# Substitutions in a nanobody against a Streptomyces phosphopantetheine-containing protein

The target is a phosphopantetheine-containing protein from Streptomyces, possibly a single domain of it.

Target sequence: MPAAEASTIEQVAAIYRRVLDTDAVQAESDFFDLGGDSLLATRVISAIARDLGPELTITDFLKSPTPRSVAELIASLTA

Starting nanobody: EVQLVESGGGLVQPGGSLRLSCAASGSVINVEFQAWYRQAPGKGRELVAGIDSGGEITYADSVKGRFTISRDNAKNTLYLQMNSLRPEDTAVYYCAFALWYPLEGEYLLYWGQGTLVTVSS

Co-folded model of the target and the binder:
């Protein structure tokens, strides 16, 4: 996986904070530990497409549930 | 409408093996993703292994070469063979199925209640 940019990690973390309504999000925070579910995962995917561009599948997201791992996936799709 | 039940957890010495099973009941159709996650005390939940509808398998780096995910679609059962177990594998292991519901246009993620694996002398 290409290395994720810090700005992309922070953008994904900000999406998590907004969708999950919590400030307790770090690069390694697990979406499901923060109270995420399938509906909220869909909202995160939509926000990523709107704010950052890439369209992730639900299975891609489920395999990459932290802001860092999502940012790494995004980097691989935009490189 | 789907219930997942994990089994096979227990206490095992380092270097030992366990086989986890996750039996699904109910209306198990349109399965898009089946996976094992684990959560150690005080840590976040992490993906251990997953298999998608096309048969593509993913493993966490920490378990590659030691763990094997498999499934029996006729029994709606997901397995995790865990070999060369280490103390750091100690966790509650959860199975998860993501099902696609075309009429609702959404995925639903089902979780089991978890099975405890303890690796200690």
């Amino acid at each position: 996986m290409p290395a994720a940019e810090a700005s992309t990690i922070e953008q994904v973390a900000a999406i998590y904070r907004r969708v999950l309504d919590t400030d307790a999000v770090q690069a390694e925070s697990d979406f499901f530990d923060l109270g995420g579910d399938s509906l909220l995962a869909t909202r995160v995917i939509s926000a990523i497409a709107r704010d950052l561009g890439p369209e992730l599948t639900i299975t891609d997201f489920l395999k990459s549930p932290t802001p860092r791992s999502v940012a790494e996936l995004i980097a691989s799709l935009t490189a | 409408e789907v219930q997942l039940v994990e089994s096979g957890g227990g206490l095992v010495q380092p270097g030992g093996s366990l086989r986890l099973s996750c039996a699904a009941s109910g209306s198990v159709i349109n399965v898009e993703f089946q996976a094992w996650y684990r959560q150690a005390p005080g840590k976040g939940r992490e993906l251990v292994a997953g298999i998608d509808s096309g048969g593509e398998i993913t493993y966490a780096d920490s378990v590659k070469g030691r763990f094997t995910i498999s499934r029996d679609n006729a029994k709606n059962t997901l397995y995790l063979q865990m070999n060369s177990l280490r103390p750091e594998d100690t966790a509650v292991y959860y199975c998860a199925f993501a099902l696609w519901y075309p009429l609702e246009g959404e995925y639903l993620l089902y979780w089991g209640q978890g099975t405890l694996v303890t690796v200690s002398s």

The structures and binding effects described here may be plausible, but all are computed predictions, not measurements.

## Around the three CDR loops

The first candidate carries D52E in the binder's CDR2 (residues are numbered sequentially along each chain, not by an antibody scheme). Following this substitution, the complex shows essentially unchanged predicted binding. Glutamate keeps aspartate's negative charge and reaches one methylene further. Neither version settles into a reliable position on the target, so there are no contacts to compare. The starting design remains the parent sequence, the best so far and the one on which the next candidate is built.

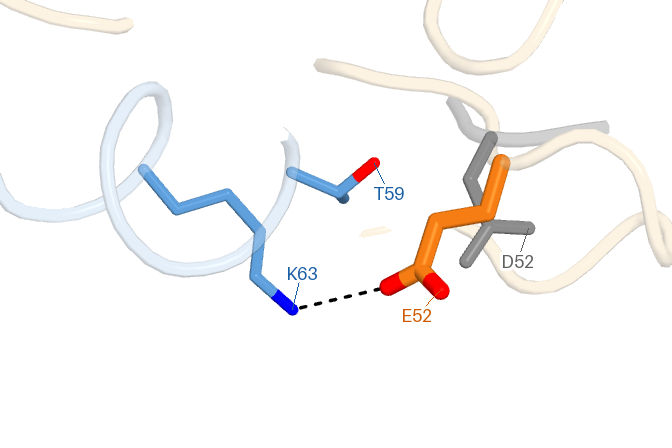
D52E near the target's Thr59 and Lys63, with the old side chain in gray, the new one in orange and target residues in blue. Dashes in these pictures mark polar contacts in a single prediction; the description keeps to bonds found in a majority of the models.

If you make L109V in CDR3, predicted binding goes down. Valine is nonpolar like leucine, but it is shorter and branches right beside the backbone. Lost reach could matter, although the placement on the target is too uncertain to show it. Leu109 stays.

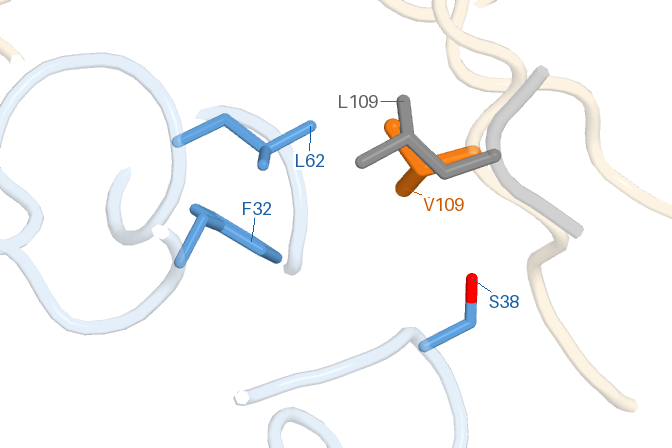
L109V beside the target's Phe32, Ser38 and Leu62.

In the next candidate, E56W in CDR2 renders the modelled binder less sticky toward the target. A flexible, negatively charged side chain gives way to a large aromatic one. Tryptophan can bury a lot of surface, but only where a suitable site awaits it, and no dependable pose emerges here. The parent sequence keeps Glu56.

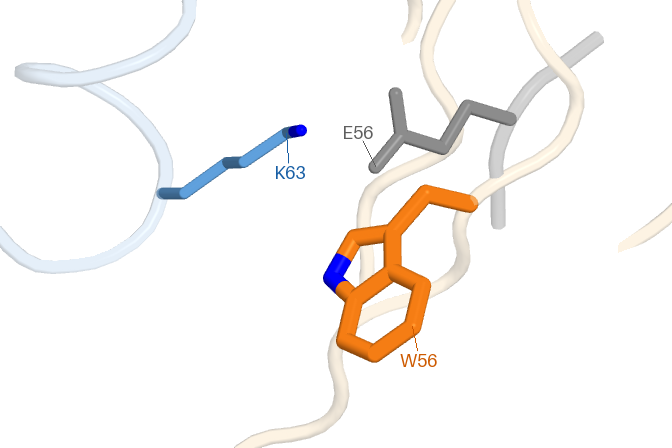
E56W with the target's Lys63.

Following Y107M in CDR3, the complex shows impaired predicted binding. Methionine offers a flexible nonpolar chain in place of tyrosine's flat ring and hydroxyl. Both features go at once and the docking remains uncertain, so this candidate cannot tell us which matters. Tyr107 is retained.

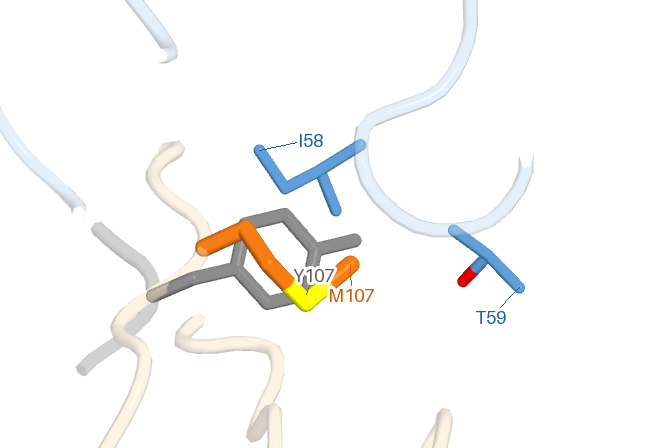
Y107M near the target's Ile58 and Thr59.

If you make E32L in CDR1, computed binding drops. The substitution removes a negative charge and puts a greasy side chain of similar size on the loop. That tends to pay only if the new group can be buried, but there are no trustworthy contacts to explain this result. The binder keeps Glu32.

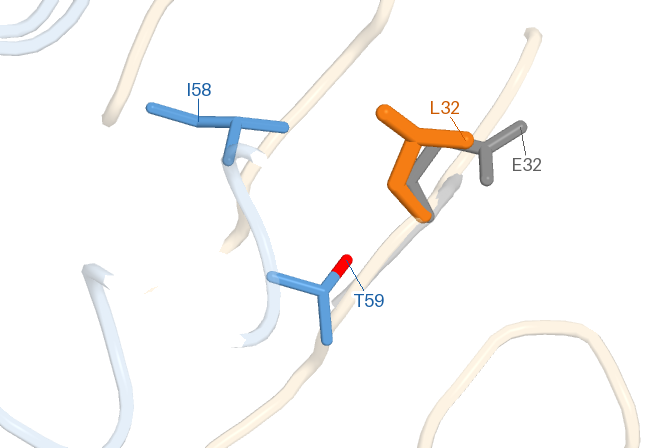
E32L alongside the target's Ile58 and Thr59.

I29T, also in CDR1, leaves the binder about as sticky as before in the prediction. Threonine shares isoleucine's branching next to the backbone, but is smaller and more polar. The position appears to tolerate this, though the binder still has no well-defined place on the target. With nothing gained, Ile29 stays.

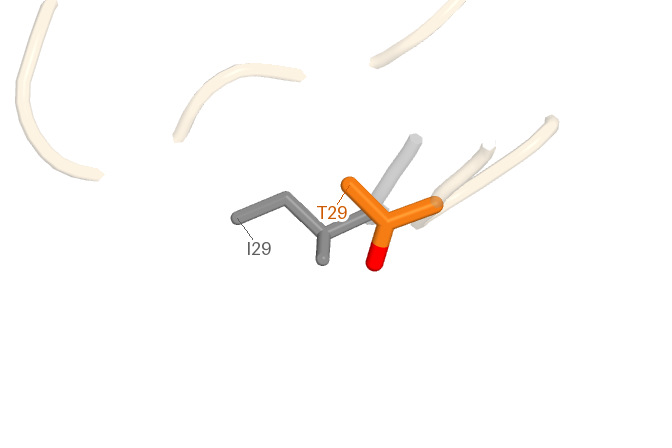
I29T, with no target residue close enough to be drawn.

## Aromatic positions and other loop side chains

Following F33D in CDR1, the complex shows weaker predicted binding. A nonpolar ring becomes a short carboxylate, which is costly to take out of water unless it finds a polar partner. Either the lost ring or the added charge could be responsible, and the unsettled pose cannot distinguish them. The binder's Phe33 is kept.

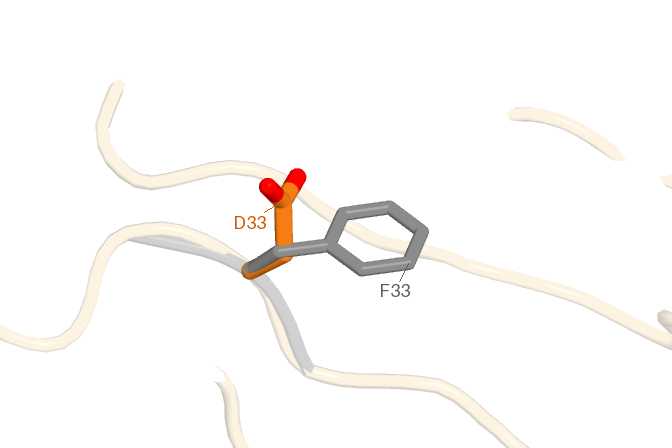
F33D, with the old binder laid onto the new pose and no target residue near enough to show.

If you make L108H in CDR3, predicted binding stays roughly put. Histidine brings a polar ring to a position that held a branched hydrocarbon. Indifference to so different a side chain suggests that little depends on it in this sequence, although neither version docks convincingly. The parent sequence is unchanged.

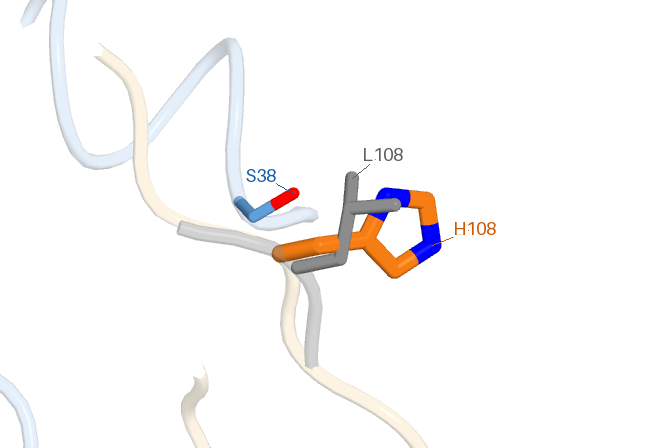
L108H near the target's Ser38.

Y107F in CDR3 renders the modelled binder neither much more nor much less sticky. Phenylalanine keeps the ring and drops only the hydroxyl. Set beside the decline with methionine, this suggests that the ring is the useful part of Tyr107, an inference from outcomes alone because the pose is still unreliable. Tyrosine remains in place.

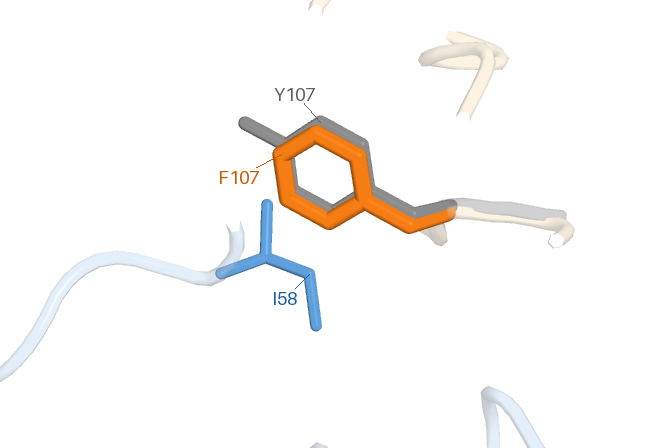
Y107F with the target's Ile58.

Following Y107S, the complex shows impaired binding in the prediction. Serine has a hydroxyl but no ring, making it a useful counterpart to phenylalanine. There are again no firm contacts, yet the three variants agree: the aromatic one holds level and both nonaromatic ones fall back. Tyr107 is carried forward.

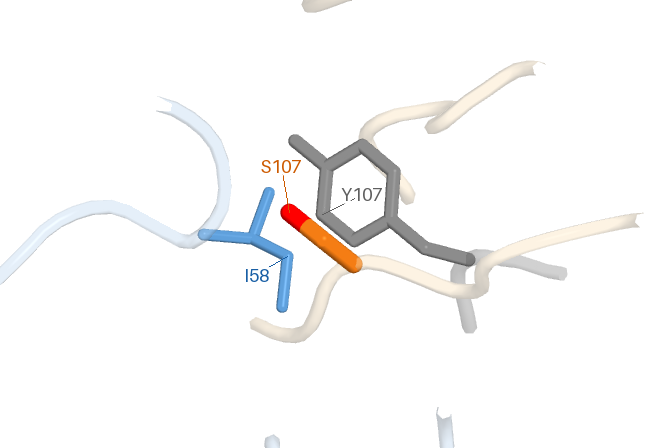
Y107S with the target's Ile58.

If you make F33Y in CDR1, expected binding goes down. The ring survives and merely gains a hydroxyl at its tip, so being aromatic is apparently not enough here. Since aspartate also fares worse, the position may dislike polar groups, although no reliable geometry confirms this. Phenylalanine stays.

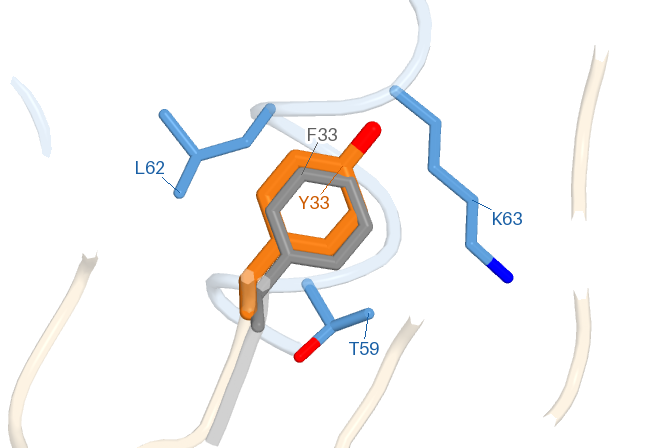
F33Y beside the target's Thr59, Leu62 and Lys63.

E56M in CDR2 makes the binder less sticky by prediction. Methionine is much closer to glutamate in size and flexibility than tryptophan is, so excess bulk is unlikely to explain both losses. What the two share is the replacement of a negative charge with a nonpolar group. That may be the cause, but without a credible pose no partner for the charge can be named. Glu56 is retained.

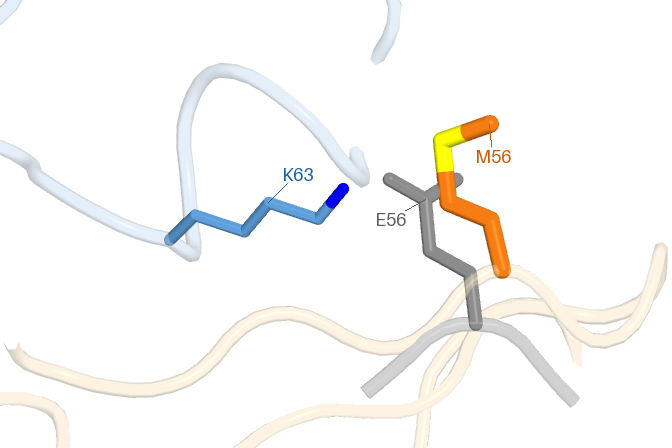
E56M near the target's Lys63.

Following F33N in CDR1, the complex shows reduced computed binding. Asparagine resembles aspartate but is neutral, so charge cannot be the whole problem at this position. All three replacements add polarity and all lose ground, which points to a preference for the plain nonpolar ring. The docking is still uncertain, and the parent sequence is still the starting design.

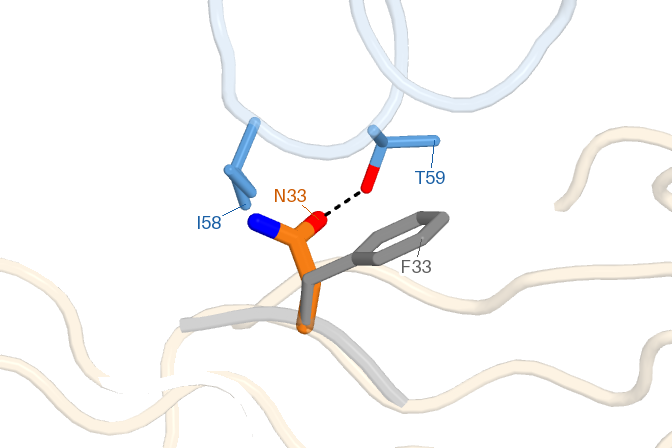
F33N near the target's Ile58 and Thr59, with the old binder laid onto the new pose.

## The two ends of CDR3

If you make A98L near the start of CDR3, predicted binding goes up sharply. With alanine the binder has no dependable placement. With leucine it takes up a defined pose, in which Leu98 rests against the target's Ile58 and Leu62. These two nonpolar residues lie four apart, which puts them on the same side of their helix. Alanine's lone methyl probably cannot reach across such a patch, whereas leucine can cover it and shield it from water. This candidate becomes the parent sequence.

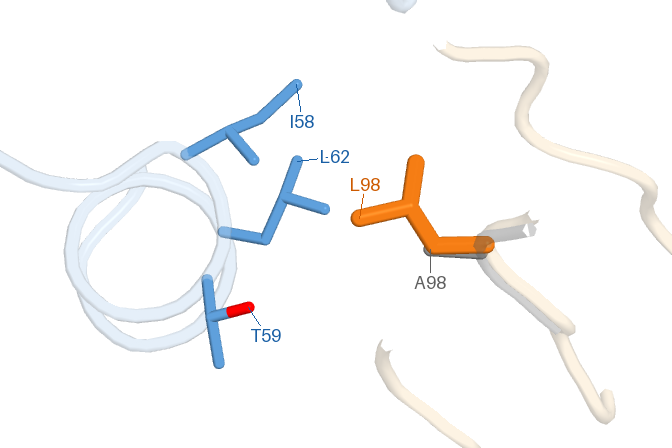
A98L with the target's Ile58, Thr59 and Leu62.

L109F, toward the other end of CDR3, renders the modelled binder less sticky than this new parent. Leu109 lies against the target's Phe32 and Leu62, and phenylalanine touches the same two residues, so the contacts alone do not explain the loss. With the smaller valine also doing worse in the starting design, a reasonable inference is that the site favors leucine's particular size and shape. Leu109 stays.

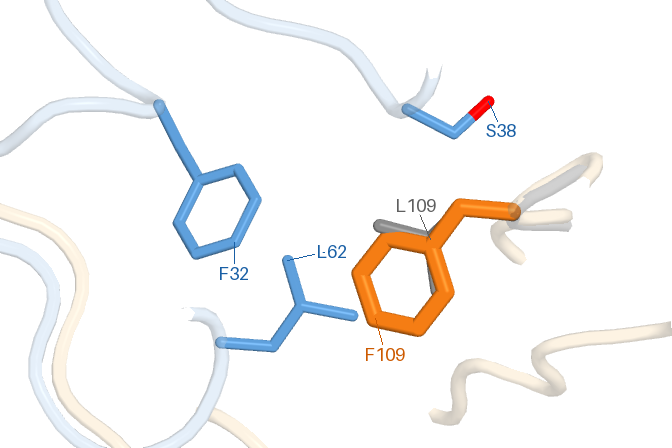
L109F beside the target's Phe32, Ser38 and Leu62.

Following L109P, the complex shows severely impaired predicted binding. The binder no longer holds a reliable pose, so the packing that leucine provides against the target's Phe32 and Leu62 cannot be counted on. Proline has little reach, lacks a backbone NH and restricts the backbone's angles. It may therefore both remove the packing and distort the end of the loop. The parent sequence keeps Leu109 along with Leu98.

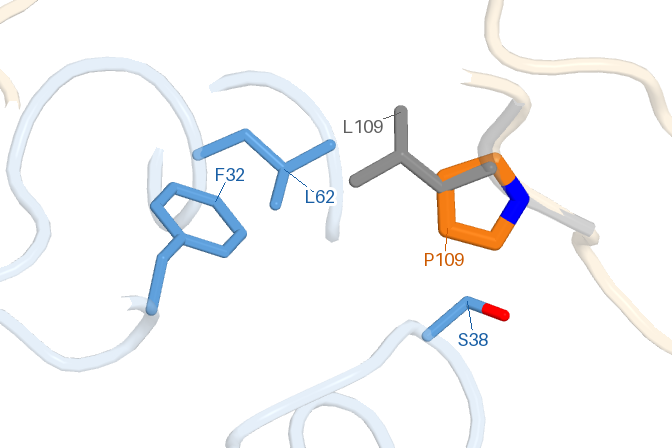
L109P laid onto the earlier design's pose, with the target's Phe32, Ser38 and Leu62.

## CDR2 and the start of CDR3

If you make D52E in CDR2, now with Leu98 present, predicted binding goes up. Asp52 only grazes the target's Thr59 and Lys63, whereas the longer Glu52 forms a salt bridge with Lys63. It also comes close to the target's Asp60, a like charge, but any repulsion appears to be outweighed. Elsewhere, the binder's framework residue Arg45 gains a backbone hydrogen bond to the target's Asp30.

The same substitution makes no real difference in the starting design. The likely lesson is that extra reach helps only once the binder is seated with a partner in range. Glu52 joins Leu98 in the parent sequence.

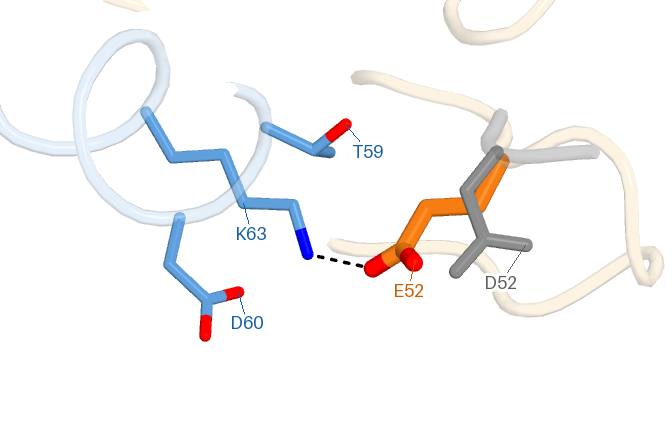
D52E with the target's Thr59, Asp60 and Lys63.

L98I in CDR3 renders the binder far less sticky in the prediction. Leu98 contacts both Ile58 and Leu62 of the target, while Ile98 retains only Leu62. The losses also spread: the binder's Arg45 gives up its hydrogen bond to Asp30, its Thr58 stops packing against Lys63, and its Leu109 loses contact with Leu62.

Isoleucine has the same atoms as leucine but branches one carbon nearer the backbone. Taken with alanine's poor showing, this suggests that the position needs bulk at the far end of the side chain, and that the seating of the wider interface depends on it. Leu98 is kept.

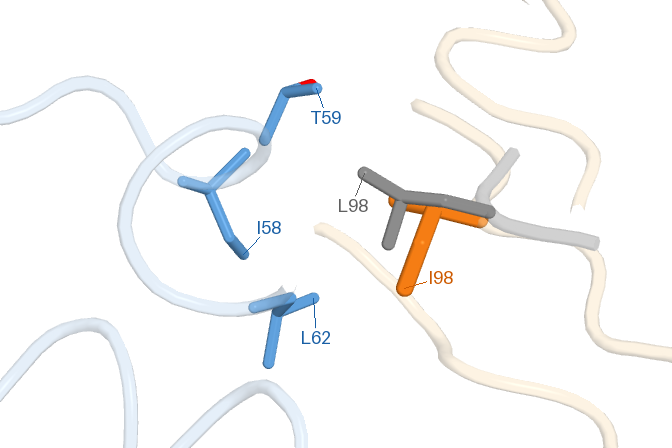
L98I with the target's Ile58, Thr59 and Leu62.

## The whole interface

The best design overall carries A98L and D52E. It is predicted to bind far better than the starting nanobody, with moderate confidence in the modelled interface.

Final nanobody: EVQLVESGGGLVQPGGSLRLSCAASGSVINVEFQAWYRQAPGKGRELVAGIESGGEITYADSVKGRFTISRDNAKNTLYLQMNSLRPEDTAVYYCAFLLWYPLEGEYLLYWGQGTLVTVSS

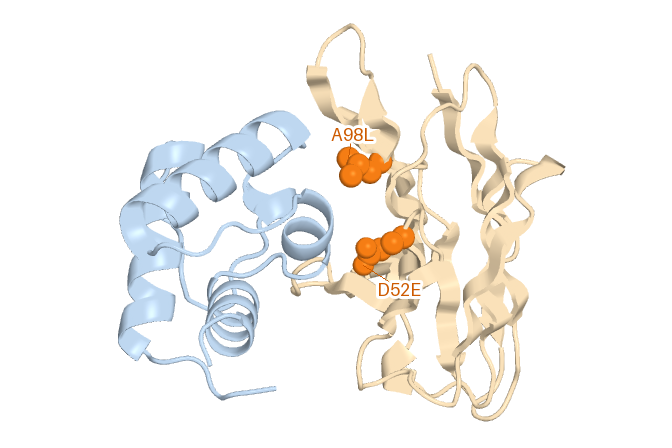
The whole final complex, with the target in pale blue, the binder in pale orange and the side chains that differ from the start as orange spheres.

## What the target wants from a binder

The predictions favor a binder that covers the nonpolar surface formed by the target's Phe32, Ile58 and Leu62, all in helices. Leucine at binder position 98 spans Ile58 and Leu62, and leucine at 109 meets Phe32 and Leu62. Position 107 favors an aromatic ring, and in the final model Tyr107 lies against Ile58 and makes a backbone hydrogen bond to the target's Ser38.

Beside that patch, the predictions favor an acid long enough to pair with the target's Lys63, supplied by Glu52 despite the nearby Asp60. The lysine's hydrocarbon stem also offers a surface for packing. The binder's Phe33 rests against Lys63 and Thr59, which may explain why more polar replacements fare worse. Its Leu47 and Thr58 also lie against Lys63, with Thr58 adding a hydrogen bond.

The framework supplies further contacts, though no candidate varies it. The binder's Tyr37 and Trp111 press on the target's Phe32, and Tyr37 also hydrogen-bonds to the backbone of Leu62. Its Gln39 and Arg45 form hydrogen bonds with the target's Asp33 and Asp30, respectively.

The predictions most strongly disfavor alanine or isoleucine at binder position 98 and proline at 109, where valine and phenylalanine also fall short. On weaker evidence, drawn from candidates without a reliable pose, they argue against adding polarity at 33, removing the ring at 107, or trading the glutamates at 32 and 56 for nonpolar residues. Overall they favor closely fitted nonpolar side chains at the core, with a salt bridge alongside.